Reading an antibody interface on a Burkholderiaceae helix-turn-helix protein

The starting design is an antibody Fv that sits against helical residues and an adjoining loop of its target, a helix-turn-helix domain-containing protein from Burkholderiaceae.

Target sequence: MLETHMSCVYGKRPNMSSVGARLREERRRLGLTQDQLALIAGVTRRAQTRYETDANSASSAYFSAIAEVGIDVLYVLTGRRAIPVQATLSEEELALLDNYRHSSREDQAAMRRMGLAMSKQTSEKKRNGTTGGA

Starting design: VH: EVQLVQSGAEVKKPGSSVKVSCKASGGTSSSLYASWVRQAPGQGLEWMGVINTTEGLTNYAQKFQGRVTITADESTSTAYMELSSLRSEDTAVYYCARDFGRISFKELAYWGQGTLVTVSS VL: NFMLTQPHSVSESPGKTVTISCTRSSGSITSQKVQWYQQRPGSAPTTVIYENSKRPSGVPDRFSGSIDSSSNSASLTISGLKTEDEADYYCQSHDVSTASAVFGGGTKLTVL

The predicted pose of the binder on its target:
């Protein structure tokens, strides 16, 4: 079994809304009602509503429970999202990375050699002042 | 070591209601949720709904919304499932099930012995 | 709102290995954990795999679970088949959008 390694970066500008507002945002993003998230977290709907309006602070046990269903607890608490490095890549870059990762070690080495060779070609073309329009 | 014991088999007429009980012993603090799952003869498992036994919140499968009521009595460690407006296709074995620990009802680690409900004219 | 599709039946001889598939119709199989239940005739289900690949205490290590994201499926593998493994097997996952459990249709395993 191979675990997926996720490298993450923080977004540079935290969302300055309240903890409760970000919690509500995350719940709505997942399509959950307040009753459903409260059910998952083991609290009353009233408690859930009070957390979303910042009337009460939720416990660590609450946040642990809602993380299990995909609430971004880091974002809720800090306003900053953990962004996988892969999410900063274009679709073409992601496809290339995926192809690389699903290739044999021999083919991966060939891909690295080819990539280096092609990057040298591009650098030499720019150094010679040849800039292709469009 | 949770043990779940359900009430006995029932024979019901169409249009009536049935209420099945499920008594838990051996570990209530680690098992906040009780789920109900049914199985018609020769058929697969069908999730009906869940209750948080401490807070009383429920969630029901859309198919049973309006006909099922799940309740719990903490003082007796007993959950109940009531199904109303019974039809012949409600003939099934009804199981109660509980999760591994308090933070998830997504996993049904412990199952009761089942309760056969037969709906016939 | 998704379905889990299992083969209706599988069969294999004692001592051999069988794999039962569980394919998710929409959304990723990796989005929520998969459980597997064994149900012998006339008995309540019992858990043989939870959280994709973990075994409860008392379940032999010849039962294993795995996830294949490329085919969007989970698999239960039973090696060293014994006649007592003859049962119905169900996969199950969670539907976050409705906060509910979803079962596969079940697979009858026959040990010949």
């Amino acid at each position: 079994m191979l675990e997926t390694h996720m490298s993450c970066v923080y977004g540079k500008r935290p969302n300055m809304s309240s903890v409760g507002a970000r919690l509500r945002e995350e719940r709505r993003r997942l399509g959950l009602t307040q009753d459903q998230l409260a059910l998952i977290a083991g609290v009353t709907r009233r408690a859930q509503t009070r957390y979303e309006t910042d009337a009460n602070s939720a416990s660590s046990a609450y946040f642990s429970a809602i993380a299990e269903v995909g609430i971004d607890v880091l974002y809720v608490l800090t306003g900053r999202r953990a962004i996988p490095v892969q999410a900063t890549l274009s679709e073409e870059e992601l496809a290339l990375l995926d192809n690389y990762r699903h290739s044999s070690r021999e083919d991966q080495a060939a891909m690295r050699r080819m990539g280096l060779a092609m990057s040298k070609q591009t650098s030499e073309k720019k150094r010679n002042g040849t800039t292709g329009g469009a | 070591e949770v043990q779940l014991v359900q009430s006995g088999a029932e024979v019901k007429k169409p249009g009536s209601s049935v209420k099945v009980s499920c008594k838990a012993s051996g570990g209530t603090s680690s098992s906040l949720y009780a789920s109900w799952v049914r199985q018609a003869p020769g058929q697969g498992l069908e999730w009906m709904g869940v209750i948080n036994t401490t807070e009383g919140l429920t969630n029901y499968a859309q198919k049973f919304q309006g006909r099922v009521t799940i309740t719990a009595d903490e003082s007796t460690s007993t959950a109940y499932m009531e199904l109303s407006s019974l039809r012949s296709e409600d003939t099934a074995v009804y199981y109660c099930a509980r999760d591994f620990g308090r933070i998830s009802f997504k996993e049904l680690a412990y199952w009761g012995q089942g309760t056969l409900v037969t709906v016939s004219s | 709102n998704f379905m889990l599709t299992q083969p209706h039946s599988v069969s294999e001889s004692p001592g051999k290995t069988v794999t039962i598939s569980c394919t998710r119709s929409s959304g990723s199989i990796t989005s929520q954990k998969v459980q597997w239940y064994q149900q012998r005739p006339g008995s309540a289900p019992t858990t043989v795999i939870y959280e994709n690949s973990k075994r409860p205490s008392g379940v032999p290590d010849r039962f294993s679970g795995s996830i294949d994201s490329s085919s969007n499926s989970a698999s239960l593998t039973i090696s060293g088949l014994k006649t007592e493994d003859e049962a119905d097997y169900y996969c199950q996952s969670h539907d976050v959008s409705t906060a509910s459990a979803v079962f596969g249709g079940g697979t009858k395993l026959t040990v010949l």

All structures and binding outcomes here are computational estimates, and none has been measured. The prefixes H: and L: mark the antibody's heavy and light chains, each numbered sequentially, and residues without a prefix belong to the target.

In CDR-H1, H:Tyr33 lies against Leu39 and hydrogen-bonds to the backbone of Leu39, Ile40 and Gly42, where a target helix gives way to a loop. In CDR-H2, H:Glu55 meets Val43 and Thr44, H:Leu57 covers Ala38, Leu39 and Thr44, and H:Asn59 touches Leu39. In CDR-H3, H:Phe105 rests on Leu39 and Ile40, while H:Lys106 hydrogen-bonds to the Glu68 backbone. L:Ala99 in CDR-L3 touches Gln36. Each variant is made from, and compared with, the best design so far, called the reference.

What happens when H:p.Glu55Leu is combined with L:p.Ala99Asn? The glutamate lies along the target loop at Val43 and Thr44, and the alanine meets helical Gln36.

Prediction: The variant ranks lower, and the starting design remains the reference. No reliable model of the complex emerges, so contacts cannot explain the loss, and neither mutation can be blamed alone.

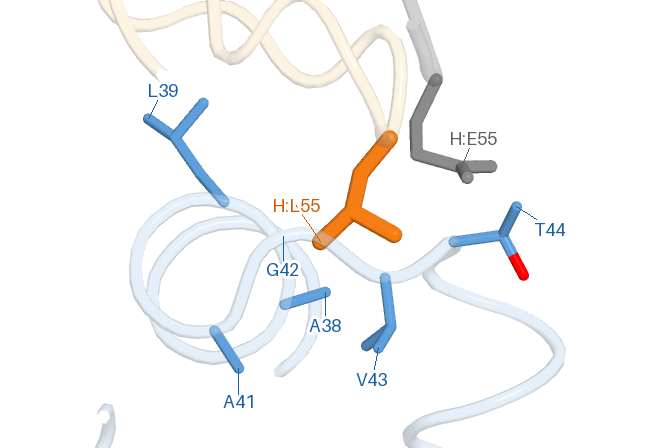
H:p.Glu55Leu is overlaid on the earlier design's pose near target Gly42, Val43 and Thr44, with the old side chain gray, the new one orange and target residues blue. The close-ups each come from a single predicted structure, whose polar contacts are dashed; the description keeps to bonds found in a majority of the models.

What does L:p.Ala99Val do? The alanine's methyl group touches only Gln36.

Prediction: This mutation is predicted to strengthen binding and joins the reference. Valine keeps the Gln36 contact and also reaches Ile40, probably burying more of the helix's nonpolar surface with its branched side chain.

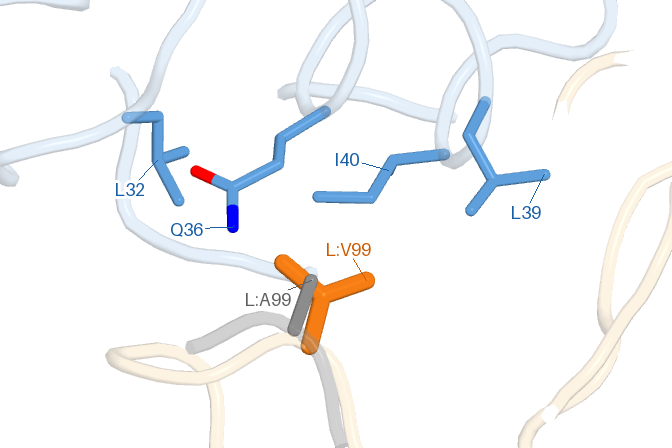
L:p.Ala99Val is shown with target Leu32, Gln36, Leu39 and Ile40.

How do H:p.Tyr33Val and L:p.Val96Asn fare together? In the current reference, the tyrosine rests on Leu39 and hydrogen-bonds to the backbone of Leu39 and Gly42, while the CDR-L3 valine touches Val69.

Prediction: The pair is strongly disfavored by the calculation and is dropped. The antibody's placement becomes uncertain. Losing the tyrosine's hydrogen bonds could be responsible, as could putting a polar amide against Val69, and this variant cannot separate the two.

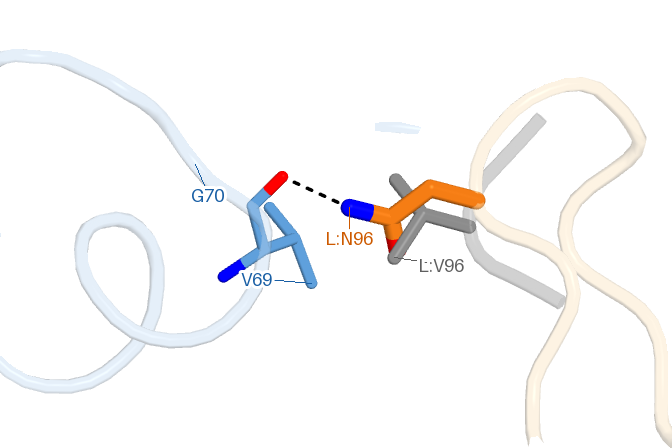
L:p.Val96Asn is shown with target Val69 and Gly70.

What follows from H:p.Tyr33Lys alone? It puts a flexible, charged side chain in place of the tyrosine that engages Leu39 and Gly42.

Prediction: The variant is predicted to bind worse and is set aside. Lysine only grazes Leu39 and Ile40, and a new contact between L:Val96 and Leu32 does not make up the difference. Although lysine can donate hydrogen bonds, it probably lacks the rigidity to hold its donor against this backbone.

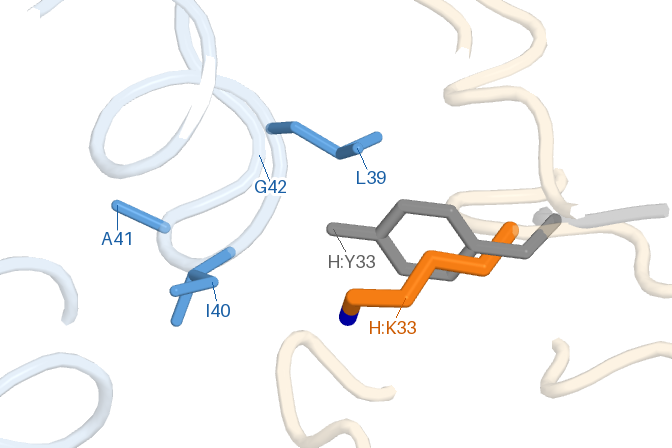
H:p.Tyr33Lys is shown with target Leu39, Ile40, Ala41 and Gly42.

How does the complex respond to H:p.Asn52Glu? This CDR-H2 asparagine makes only glancing contact with Leu39 and Gly42.

Prediction: The mutation is predicted to destabilize the complex greatly and is not kept. There is no dependable pose to inspect, but a longer, negative side chain may sit poorly near the carbonyl oxygens exposed at the end of a helix. A residue with little direct contact can still be sensitive to replacement.

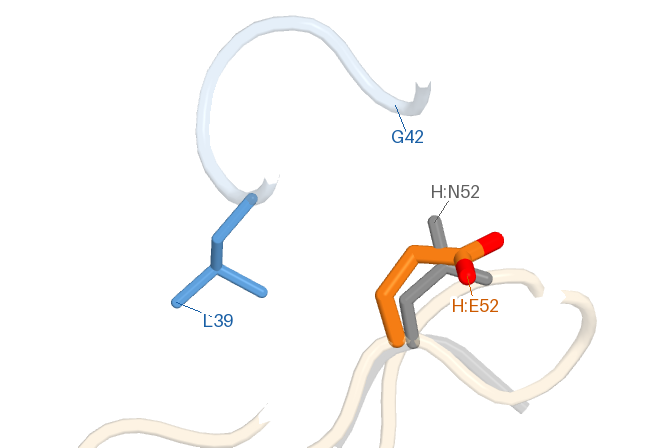
H:p.Asn52Glu is shown with target Leu39 and Gly42.

What about H:p.Glu55Asn, which shortens the side chain and removes its charge? In the current reference, the glutamate touches Thr44.

Prediction: The variant ranks higher and becomes the reference. Asparagine stays against Thr44 and adds a hydrogen bond to the Val43 backbone. Loops often leave backbone groups available, and a short amide that can both donate and accept hydrogen bonds seems well matched to this one.

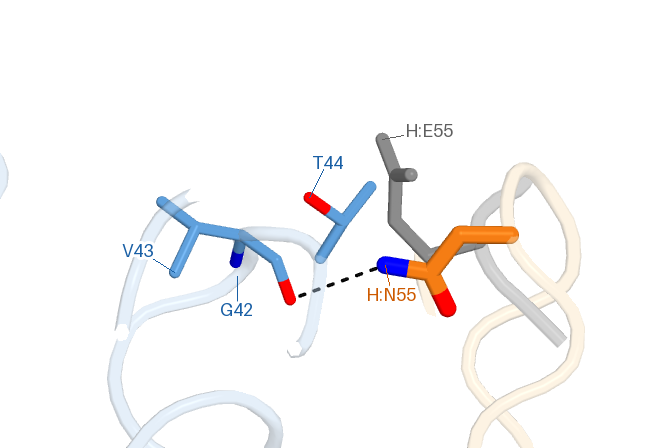
H:p.Glu55Asn is shown with target Gly42, Val43 and Thr44.

What is the effect of L:p.Gln32Gly in CDR-L1? The glutamine hydrogen-bonds to the backbone of Glu68, on another helical stretch of the target.

Prediction: Binding is predicted to weaken sharply, so glutamine stays. The model settles on no trustworthy arrangement. Glycine has no side chain to supply that hydrogen bond, and its flexibility may also loosen the antibody loop.

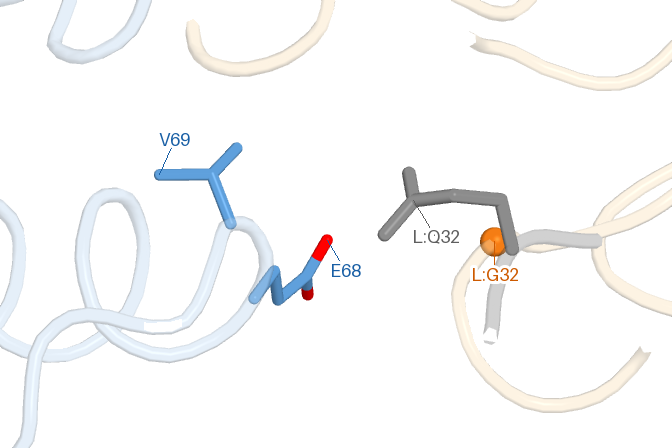
L:p.Gln32Gly is shown with target Glu68 and Val69.

How does H:p.Tyr33Lys behave now that the reference carries H:Asn55? The tyrosine still lies on Leu39 and bonds to the backbone of Leu39 and Gly42.

Prediction: This variant ranks far lower and is discarded. This time the complex cannot be modelled with confidence. The added hydrogen bond from CDR-H2 apparently does not make the tyrosine dispensable.

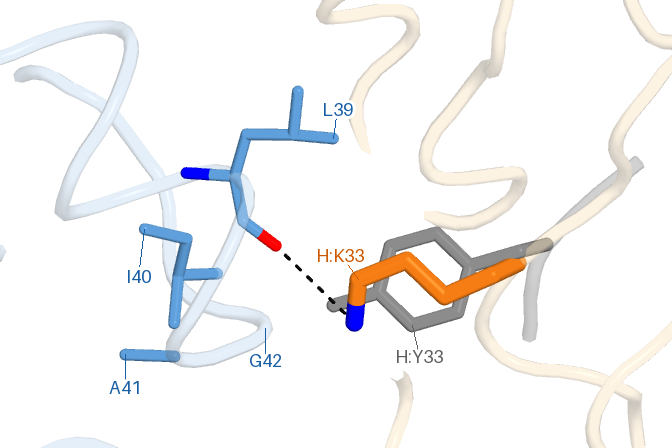
H:p.Tyr33Lys appears beside the target stretch from Leu39 to Gly42.

What comes of trimming a carbon from CDR-H3 with H:p.Ile103Val? The isoleucine just brushes Ile40.

Prediction: The ranking is essentially unchanged, and the reference stands. Valine makes no lasting contact with the target, and H:Leu57 loses its contact with Thr44. Neither lost contact seems to contribute much.

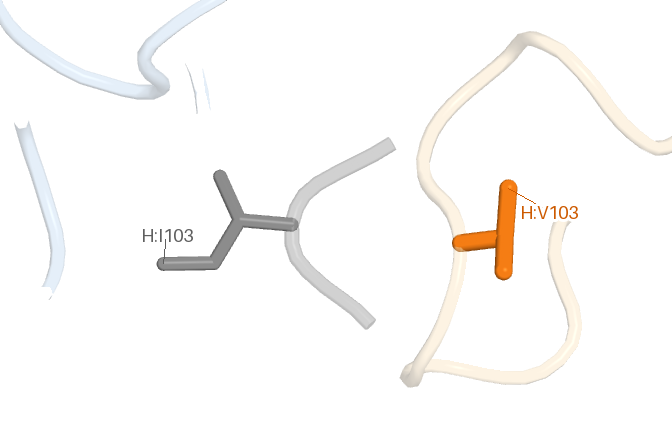
H:p.Ile103Val is shown with the old binder overlaid on the new pose and no target residue close enough to draw.

Where does H:p.Asn55Phe rank? It exchanges the amide that bonds to the Val43 backbone and touches Thr44 for an aromatic ring.

Prediction: It is disfavored by the calculation, so asparagine is retained. Phenylalanine spreads over Gly42, Val43 and Thr44, but the hydrogen bond is gone. At this loop, a well-placed polar group appears to be worth more than broader nonpolar contact.

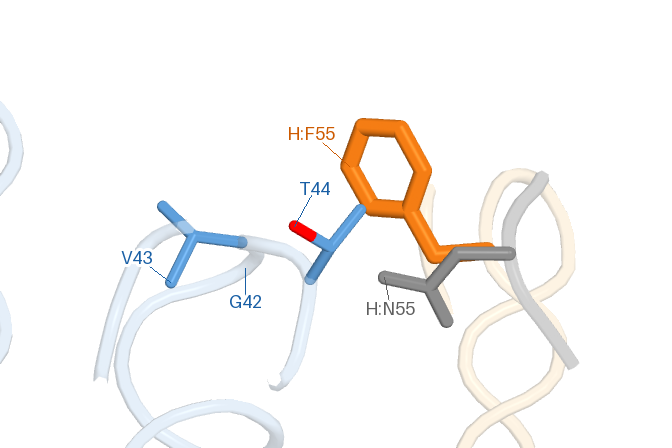
H:p.Asn55Phe is shown with target Gly42, Val43 and Thr44.

What does a small amide do in CDR-H1, through H:p.Tyr33Asn? The tyrosine offers both a surface for Leu39 and hydrogen bonds to the backbone of Leu39 and Gly42.

Prediction: The variant is predicted to bind much worse and is not carried forward. Its binding geometry is unresolved. Asparagine is probably too short to reach the same backbone groups, and it has no ring to lay on Leu39.

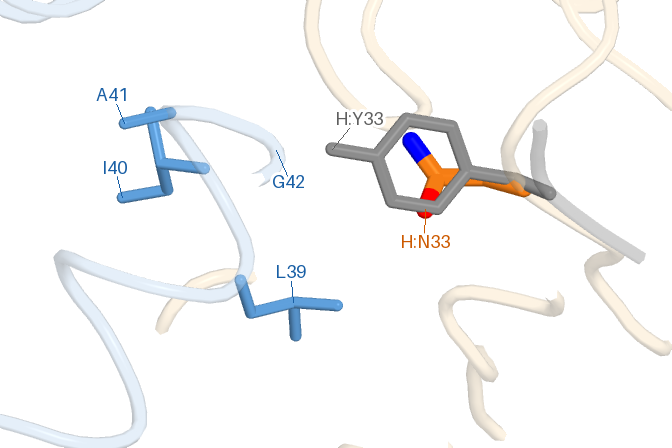
H:p.Tyr33Asn is shown with target Leu39, Ile40, Ala41 and Gly42.

And what of H:p.Tyr33Leu? Here a purely hydrophobic side chain replaces the tyrosine facing Leu39 and Gly42.

Prediction: The variant ranks far below the reference, which keeps its tyrosine. Again no convincing pose is found. Leucine's side chain cannot hydrogen-bond, which suggests that hydrophobicity alone is insufficient here.

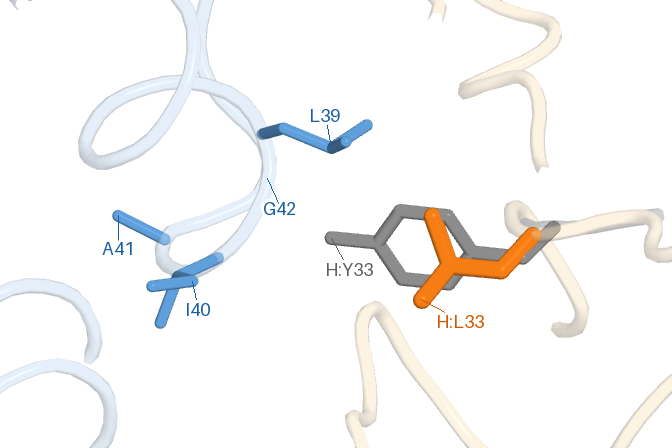
H:p.Tyr33Leu is overlaid on the earlier design's pose beside target Leu39, Ile40, Ala41 and Gly42.

How does H:p.Ile103Tyr compare with the reference? A large aromatic side chain replaces the isoleucine that skims Ile40.

Prediction: Predicted binding stays about the same, and the mutation is not adopted. Despite its size, tyrosine finds no persistent contact with the target, so extra bulk here seems to have little to engage.

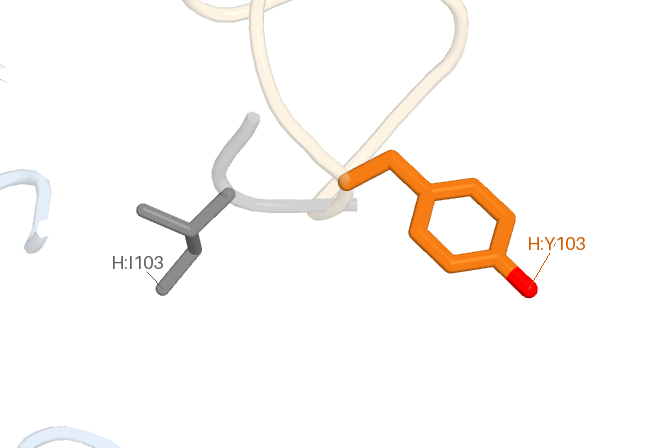
H:p.Ile103Tyr is shown with the old binder laid over the new pose and no target residue within drawing range.

What happens when H:p.Ile103Pro accompanies L:p.His94Phe? The isoleucine lightly touches Ile40, and the CDR-L3 histidine has no consistent contact with the target.

Prediction: The pair is predicted to stabilize the complex greatly, and both mutations enter the reference. L:Phe94 now rests against Val69, H:Pro103 makes no sustained target contact, and H:Leu57 loses Thr44. The phenylalanine may help by burying Val69, while proline may restrict CDR-H3 to a useful shape. Neither mutation is tested alone, so the gain belongs to the pair.

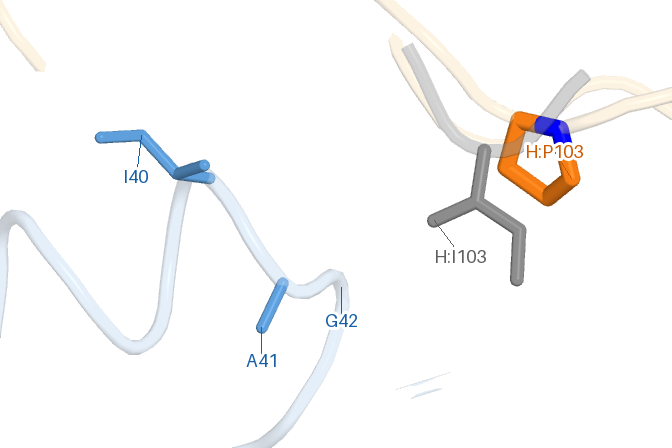
H:p.Ile103Pro is shown with target Ile40, Ala41 and Gly42.

What results from H:p.Leu57Lys? This CDR-H2 leucine now lies across Asp35, Ala38 and Leu39 on one face of the target helix.

Prediction: The mutation is predicted to weaken binding severely, and leucine stays. Lysine makes only faint contact with Asp35 and Leu39, with no salt bridge to the aspartate, and H:Asn55 no longer rests on Thr44. This patch seems to call for nonpolar coverage despite its acidic residue.

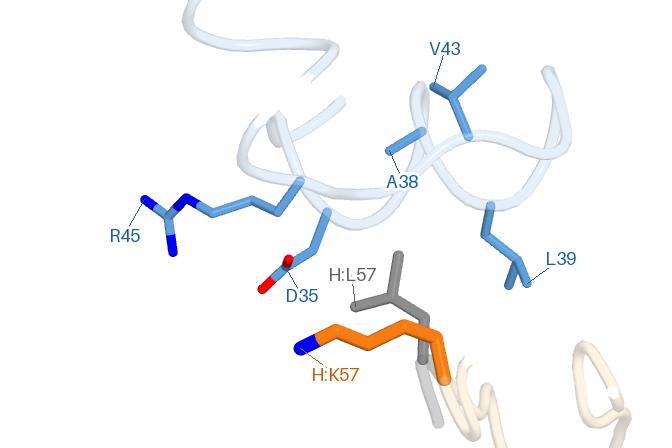
H:p.Leu57Lys is shown with target Asp35, Ala38, Leu39, Val43 and Arg45.

The best design overall carries H:p.Glu55Asn, H:p.Ile103Pro, L:p.His94Phe and L:p.Ala99Val. It ranks far higher than the start, and its interface is predicted with confidence.

Final design: VH: EVQLVQSGAEVKKPGSSVKVSCKASGGTSSSLYASWVRQAPGQGLEWMGVINTTNGLTNYAQKFQGRVTITADESTSTAYMELSSLRSEDTAVYYCARDFGRPSFKELAYWGQGTLVTVSS VL: NFMLTQPHSVSESPGKTVTISCTRSSGSITSQKVQWYQQRPGSAPTTVIYENSKRPSGVPDRFSGSIDSSSNSASLTISGLKTEDEADYYCQSFDVSTVSAVFGGGTKLTVL

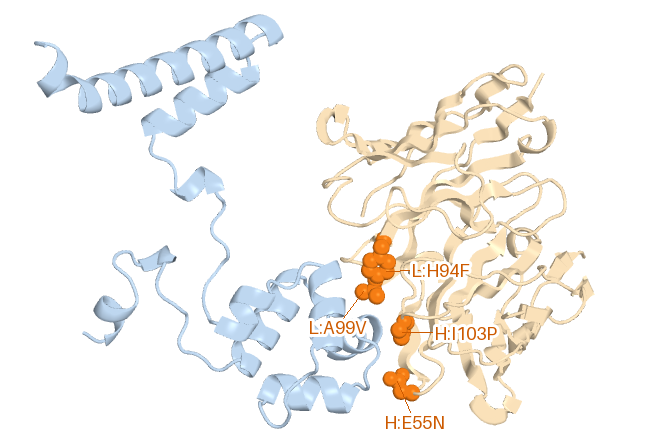
The whole final complex is shown with the target pale blue, the binder pale orange and the side chains that differ from the start as orange spheres.

Against this target, the predictions favor a binder that covers nonpolar helical surface and hydrogen-bonds to the nearby backbone. H:Tyr33 does both at Leu39 and Gly42, and every variant that replaces it ranks lower. They also favor a short amide, H:Asn55, at the Val43 backbone, and a glutamine, L:Gln32, at the Glu68 backbone.

The preferred hydrophobic side chains are H:Leu57 over Ala38 and Leu39, L:Val99 reaching Ile40, and L:Phe94 on Val69, this last in company with H:Pro103. In the final model, H:Phe105 also covers Leu39 and Ile40, L:Val96 meets Leu32 and Val69, and H:Arg102 and H:Lys106 form salt bridges with Glu68, although no variant isolates their contributions.

The calculations argue against lysine in place of H:Tyr33 or H:Leu57, glutamate in place of H:Asn52, and trading a side chain that bonds to the target backbone for glycine or for nonpolar bulk.